Tuning a minibinder against an archaeal RelE/StbE toxin

Our target is a type II toxin-antitoxin system mRNA interferase toxin of the RelE/StbE family, from a Candidatus Bathyarchaeota archaeon.

Target sequence: MWRIIITTTFKQRYKQLNGTLIERVDEATRTLTEAENPLRLGEPKKGRLRGAYGYPISRACRILYTLDWDEQTIHLLRVCAHKQVYR

Starting minibinder: MSDREKAEIMIKLLEEMIEIVRKAGEKEAEKELEELKRVTEEKGRVHEGVAVESYLIMEDLYNNSGDEEAKAAAKRMIEKVDEFRKN

All structures and binding outcomes here are model predictions, so experiments might tell a different story.

We begin with T40V/Y55Q/R85L, which scores far below the starting design, our reference for now. The model cannot place this variant reliably. In the reference, binder Y55 lies against target R48, and binder R85 hydrogen-bonds to the backbone of target R48 and R50. Leucine cannot make those bonds and glutamine has no ring, so either change could be costly. Binder T40 has no lasting contact to lose.

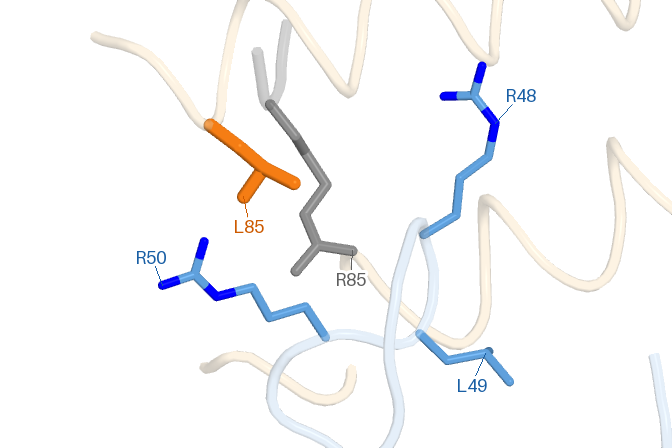
R85L beside target R48, L49 and R50, with the old side chain gray, the new one orange and target residues blue. In every panel, a dashed line is a polar contact in that particular model; only those that persist from model to model count as bonds in the text.

V52E/L56F/R85Y also lands far below the reference, with no dependable pose. Binder V52 and L56, both on the third helix, normally rest on target L49, and L56 also reaches target L77 and R78. Putting a charge and a larger ring against those leucines, while removing binder R85, offers several possible causes.

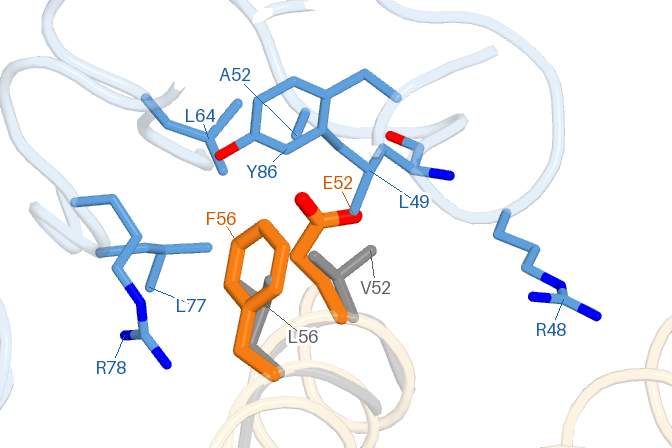
L56F and V52E laid onto the earlier pose, near target L49, L77 and R78.

Next comes E32R/E59L, and it scores above the reference. On the binder's second helix, E32 had hydrogen-bonded to target T8, whereas the arginine only grazes target H75. On the third helix, L59 leans on target Q84, where the glutamate had no steady partner. Binder E48 also gains a salt bridge to target R50. We cannot divide the credit in this round, but both substitutions go into the new reference.

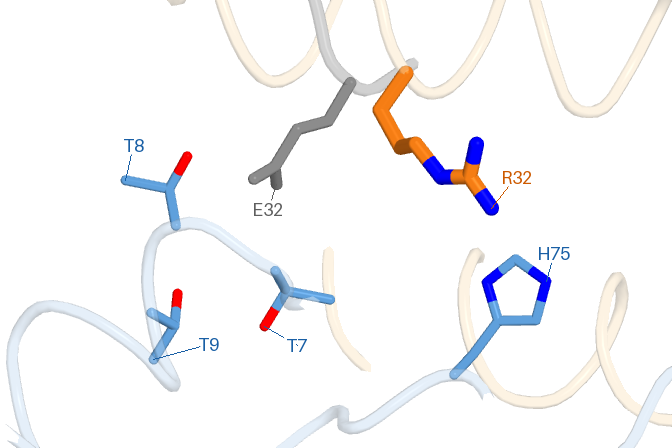
E32R with target T7, T8, T9 and H75.

With R32N/L59F/I78Y, the design drops far below the reference. Binder N32 just brushes target T8, and F59 moves to target V85. On the binder's fourth helix, I78 had nestled against target R48 and Y86, but tyrosine keeps neither contact. Extra bulk does not seem to buy a better fit.

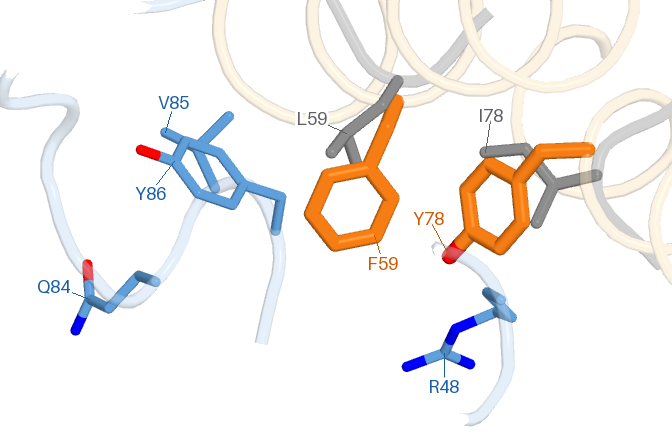
L59F and I78Y with target R48, Q84, V85 and Y86.

K43I/E48D/K75D scores far lower too, and its placement is uncertain. Binder K43 had formed salt bridges with target D68 and D70, binder E48 had one with target R50, and binder K75 touched target Y86. Isoleucine cannot pair with an acid, and aspartate has less reach than glutamate, so weakened charge pairing is a plausible explanation.

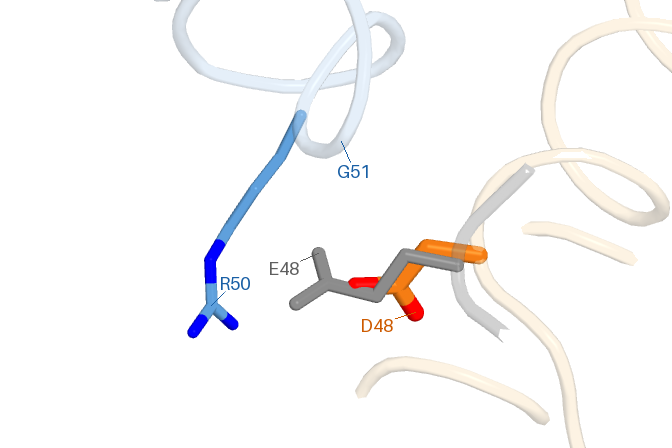
E48D beside target R50 and G51.

Now consider D82E alone, which scores far below the reference. Both acids, on the binder's fourth helix, touch target R48 and form a salt bridge with it. The contacts do not explain the loss, but they remind us that a conservative substitution can be expensive.

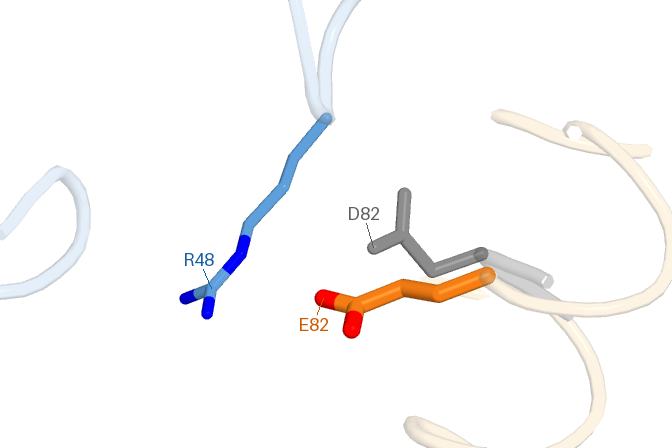
D82E beside target R48.

A24V/G49A/N63D comes out above the reference. Binder G49 hardly reached target T66, while alanine settles its methyl group against that strand residue and should also steady the binder's third helix. Binder position 24 stays off the interface, and position 63 only skims target Q84. Elsewhere, binder E53 gains a hydrogen bond to target T66, although salt bridges to target D68 and D70 are lost. Alanine is an appealing explanation, but it is not tested alone. All three substitutions carry forward.

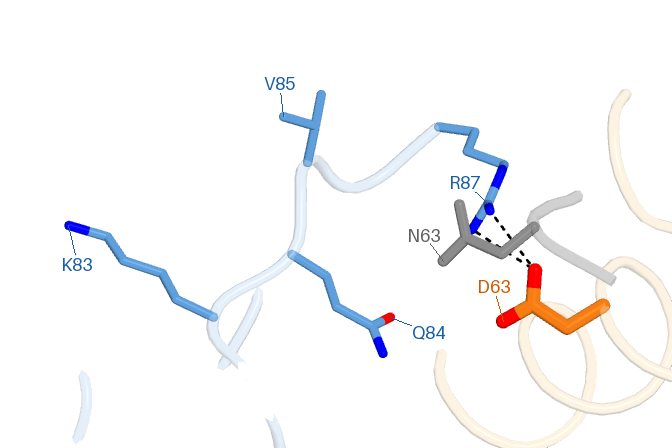
N63D with target K83, Q84, V85 and R87.

E28W/R32K/L56R falls far below this new reference, and no reliable complex emerges. Binder E28 had hydrogen-bonded to target T8, binder R32 to target H75, and binder L56 lay against target L77. A positive charge beside that leucine and its neighbor, target R78, looks unfavorable, though the other changes may contribute.

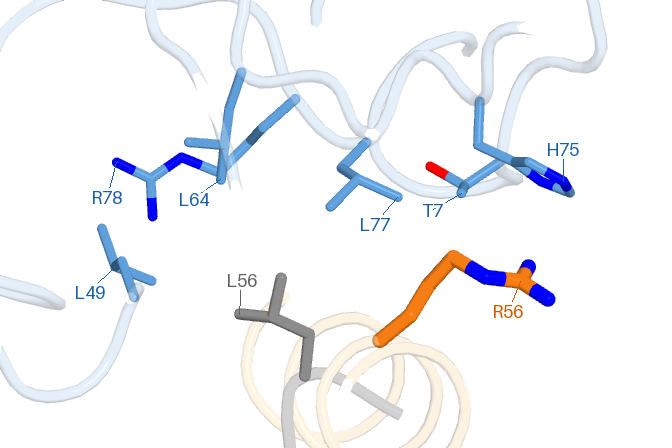
L56R among target residues including L49, L77 and R78.

For R32H/K43W/E48R, the score is again far below the reference. The model finds no convincing arrangement. The substitutions replace the binder arginine at target H75, remove the lysine paired with target D70, and turn the acid facing target R50 into a like charge. Each could weaken predicted binding.

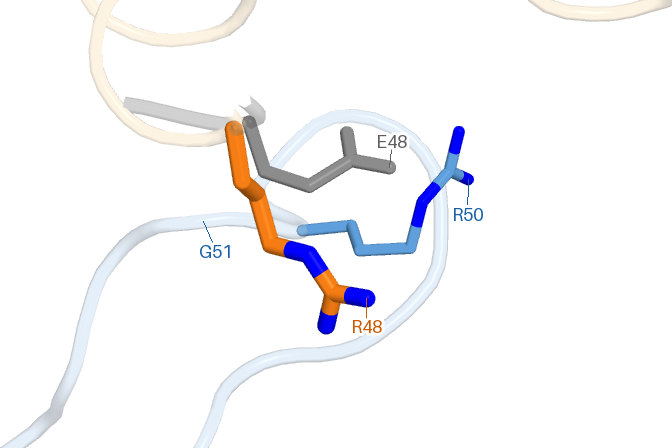
E48R laid onto the earlier pose, beside target R50 and G51.

R32E restores the starting residue and scores far below the reference. The glutamate recovers its hydrogen bonds to target T8 but gives up the arginine's contact with target H75, and several neighboring contacts rearrange. This single substitution shows that arginine is preferred here, and that making hydrogen bonds does not guarantee a better design.

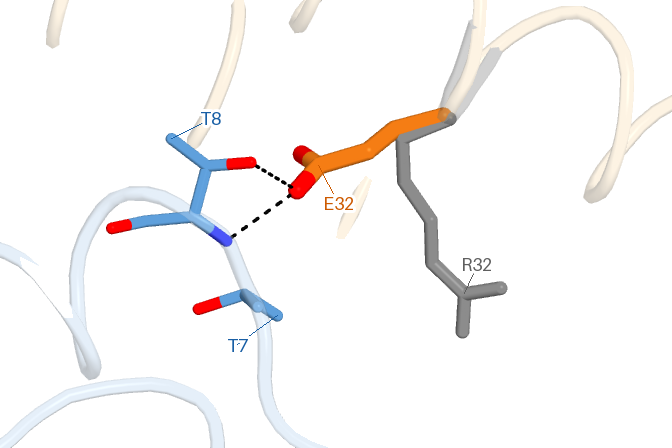
R32E with target T7 and T8, the old binder laid onto the new pose.

E28N/Y55F/Y62P ends up far below the reference, without a trustworthy pose. It shortens the binder's partner for target T8 and takes the hydroxyl from binder Y55, which lay against target R48 and Y86. Binder Y62 has no steady target contact, but proline there could disrupt the third helix, so we cannot blame the missing hydroxyl.

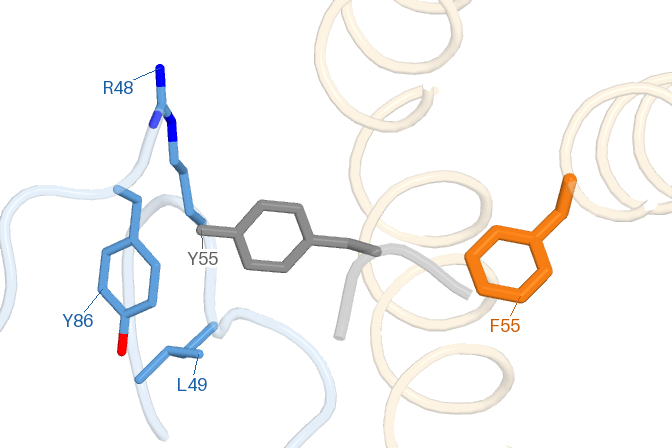
Y55F laid onto the earlier pose, with target R48, L49 and Y86.

R32F, on its own, scores far below the reference. The ring lies against target I5 and T7, replacing the arginine's hydrogen bond to target H75. Since glutamate also fared poorly, we can infer that this position prefers a long, positive side chain to either an acid or a hydrophobic ring.

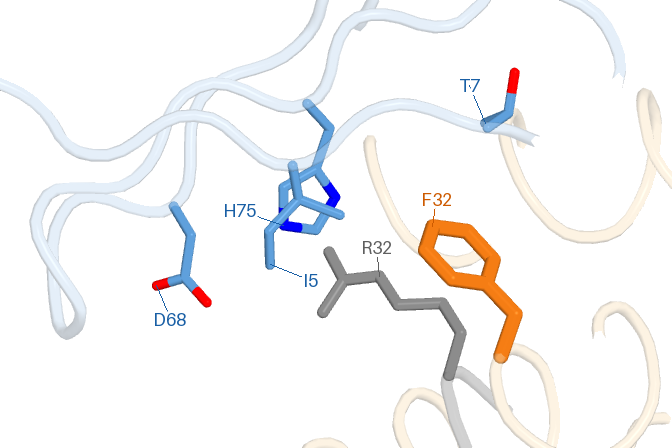
R32F with target I5, T7, D68 and H75.

Y55K/I78D puts the score far below the reference. Binder K55 hydrogen-bonds to the backbone of target R48 and R50, and binder D78 forms a salt bridge with R50, where isoleucine had only brushed target R87. However, the tyrosine ring is gone, the binder shifts, and its hydrogen bonds to target T8 and H75 disappear. The new polar contacts apparently do not make up for that.

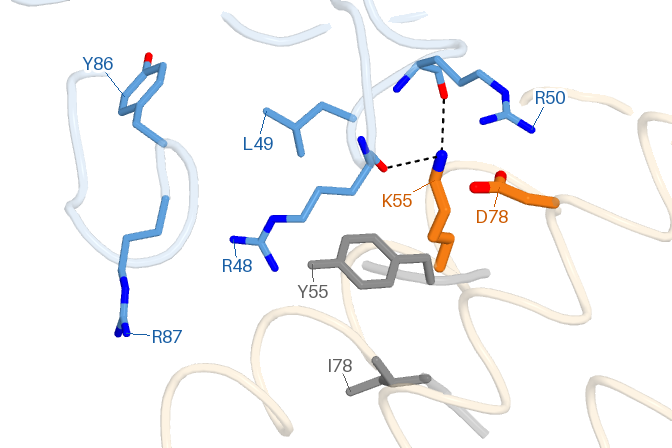
Y55K and I78D with target R48, L49, R50, Y86 and R87.

The pair E28M/V52L scores far lower than the reference. Methionine cannot keep binder E28's hydrogen bond to target T8. Binder V52 had fitted against target L49, G51 and A52, but leucine misses G51, and binder A49 loses target T66. Perhaps the larger side chain props the helix away from the target.

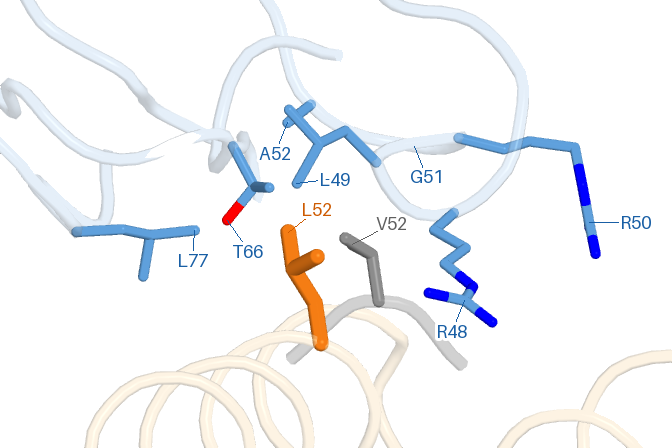
V52L among target residues including L49, G51, A52 and T66.

R32N/I78E likewise finishes far below the reference. Binder N32 hydrogen-bonds to target T8 instead of H75, and binder E78 makes only slight contact with target R48. This fits the preference for binder R32, although the glutamate may share the blame.

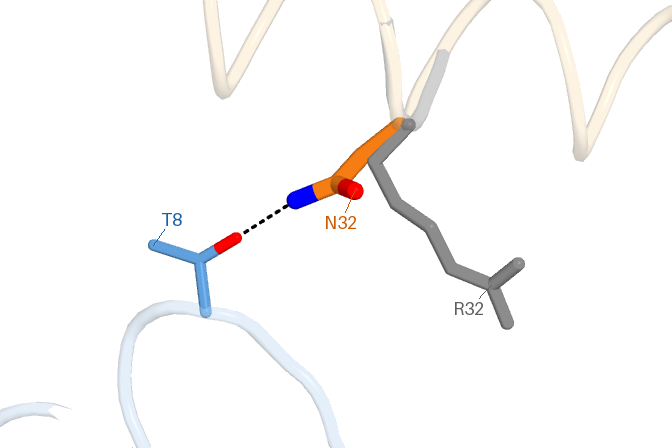
R32N beside target T8, the old binder laid onto the new pose.

E48F/D63N/D82F scores far below the reference and cannot be placed with confidence. Binder E48 and D82 had formed salt bridges with target R50 and R48, respectively, and phenylalanine can form neither. Those losses seem likelier causes than the change at binder position 63, which scarcely meets target Q84.

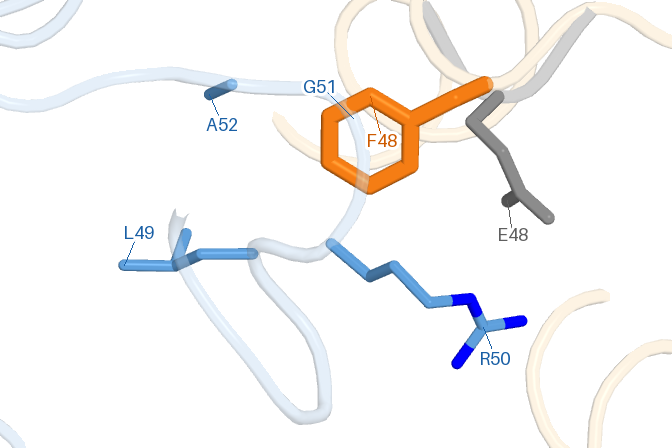
E48F laid onto the earlier pose, beside target L49, R50, G51 and A52.

With E48R/A49E/L59R, we are again far below the reference. Binder position 48 loses its salt bridge to target R50. Binder E49 sits near the acidic target D68, where alanine had rested on target T66. Binder R59 keeps the leucine's contact with target Y86 but approaches target R48. Like charges now face each other on both sides, which probably hurts.

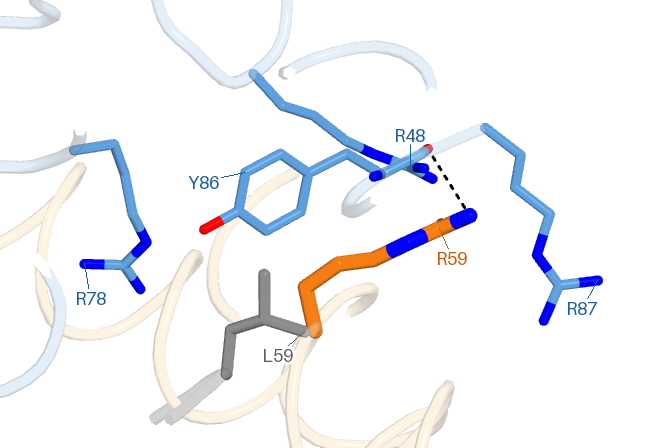
L59R with target R48, R78, Y86 and R87.

H47L scores above the reference. Histidine, in the loop before the binder's third helix, had no lasting target contact, and leucine only grazes target D68 and H75. The larger change is a shift of the whole binder: its R32 leaves target H75 to hydrogen-bond with target T9, and its K43 pairs with target E71. The gain may come from this reseating more than from the leucine's own contacts. H47L joins the reference.

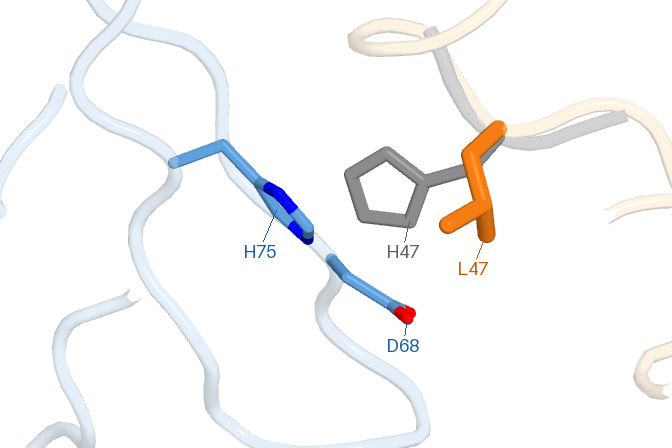
H47L with target D68 and H75, the old binder laid onto the new pose.

L47D/A49Y scores far below that reference. Binder D47 brings a negative charge close to target D68. Binder Y49 extends the alanine's contact with target H75 to L77, but binder K43 loses target E71 and binder E48 loses target T66. Repulsion, crowding or both could be responsible.

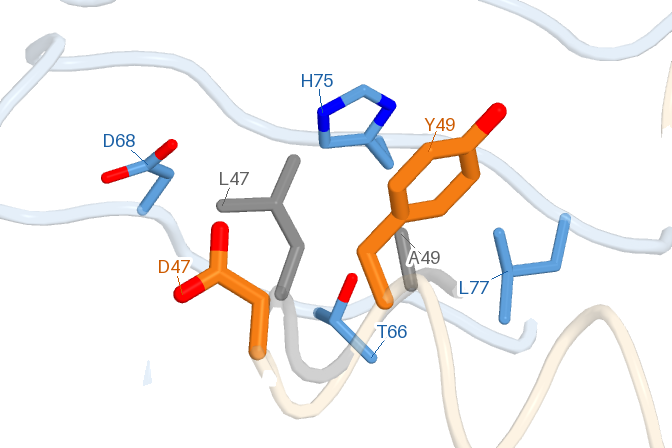
A49Y and L47D with target T66, D68, H75 and L77.

Our best design is therefore the reference containing A24V/E32R/H47L/G49A/E59L/N63D. It scores far above the start, and its interface is predicted with confidence.

Final sequence: MSDREKAEIMIKLLEEMIEIVRKVGEKEAEKRLEELKRVTEEKGRVLEAVAVESYLIMLDLYDNSGDEEAKAAAKRMIEKVDEFRKN

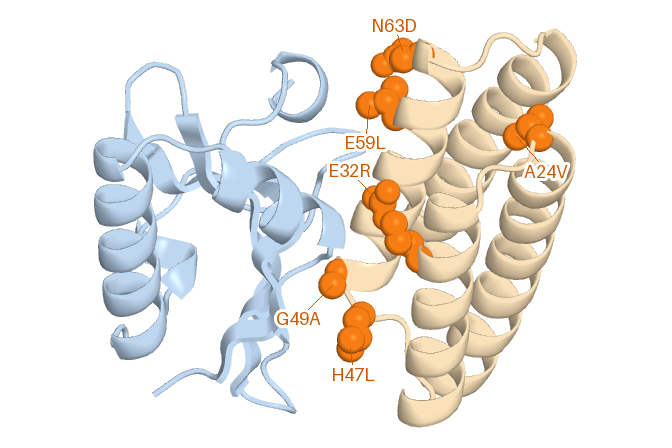
The final complex, with the target pale blue, the binder pale orange and substituted side chains as orange spheres.

So what does this target want? The predictions favor a compact hydrophobic center on the binder's third helix: A49 against target H75, V52 against target A52 and L77, and L56 against target L49 and R78. Beside these, the ring of binder Y55 covers target R48 and L49.

Around that center, they favor complementary charges. Binder K43 pairs with target E71, binder R45 with target D68 and D70, and binder E53 with target R78. At the target's basic loop, binder D82 pairs with R48 and R50, while binder R85 hydrogen-bonds to their backbone. Variants that keep binder E48 and I78 also fare better, though neither is tested alone.

The clearest predicted preferences come from single substitutions in the binder: arginine over glutamate or phenylalanine at 32, leucine over histidine at 47, and aspartate over glutamate at 82. More tentatively, the predictions favor avoiding bulk or charge in the hydrophobic center, acids near target D68, added positive charge facing target R48 and R50, and proline within the binding helix.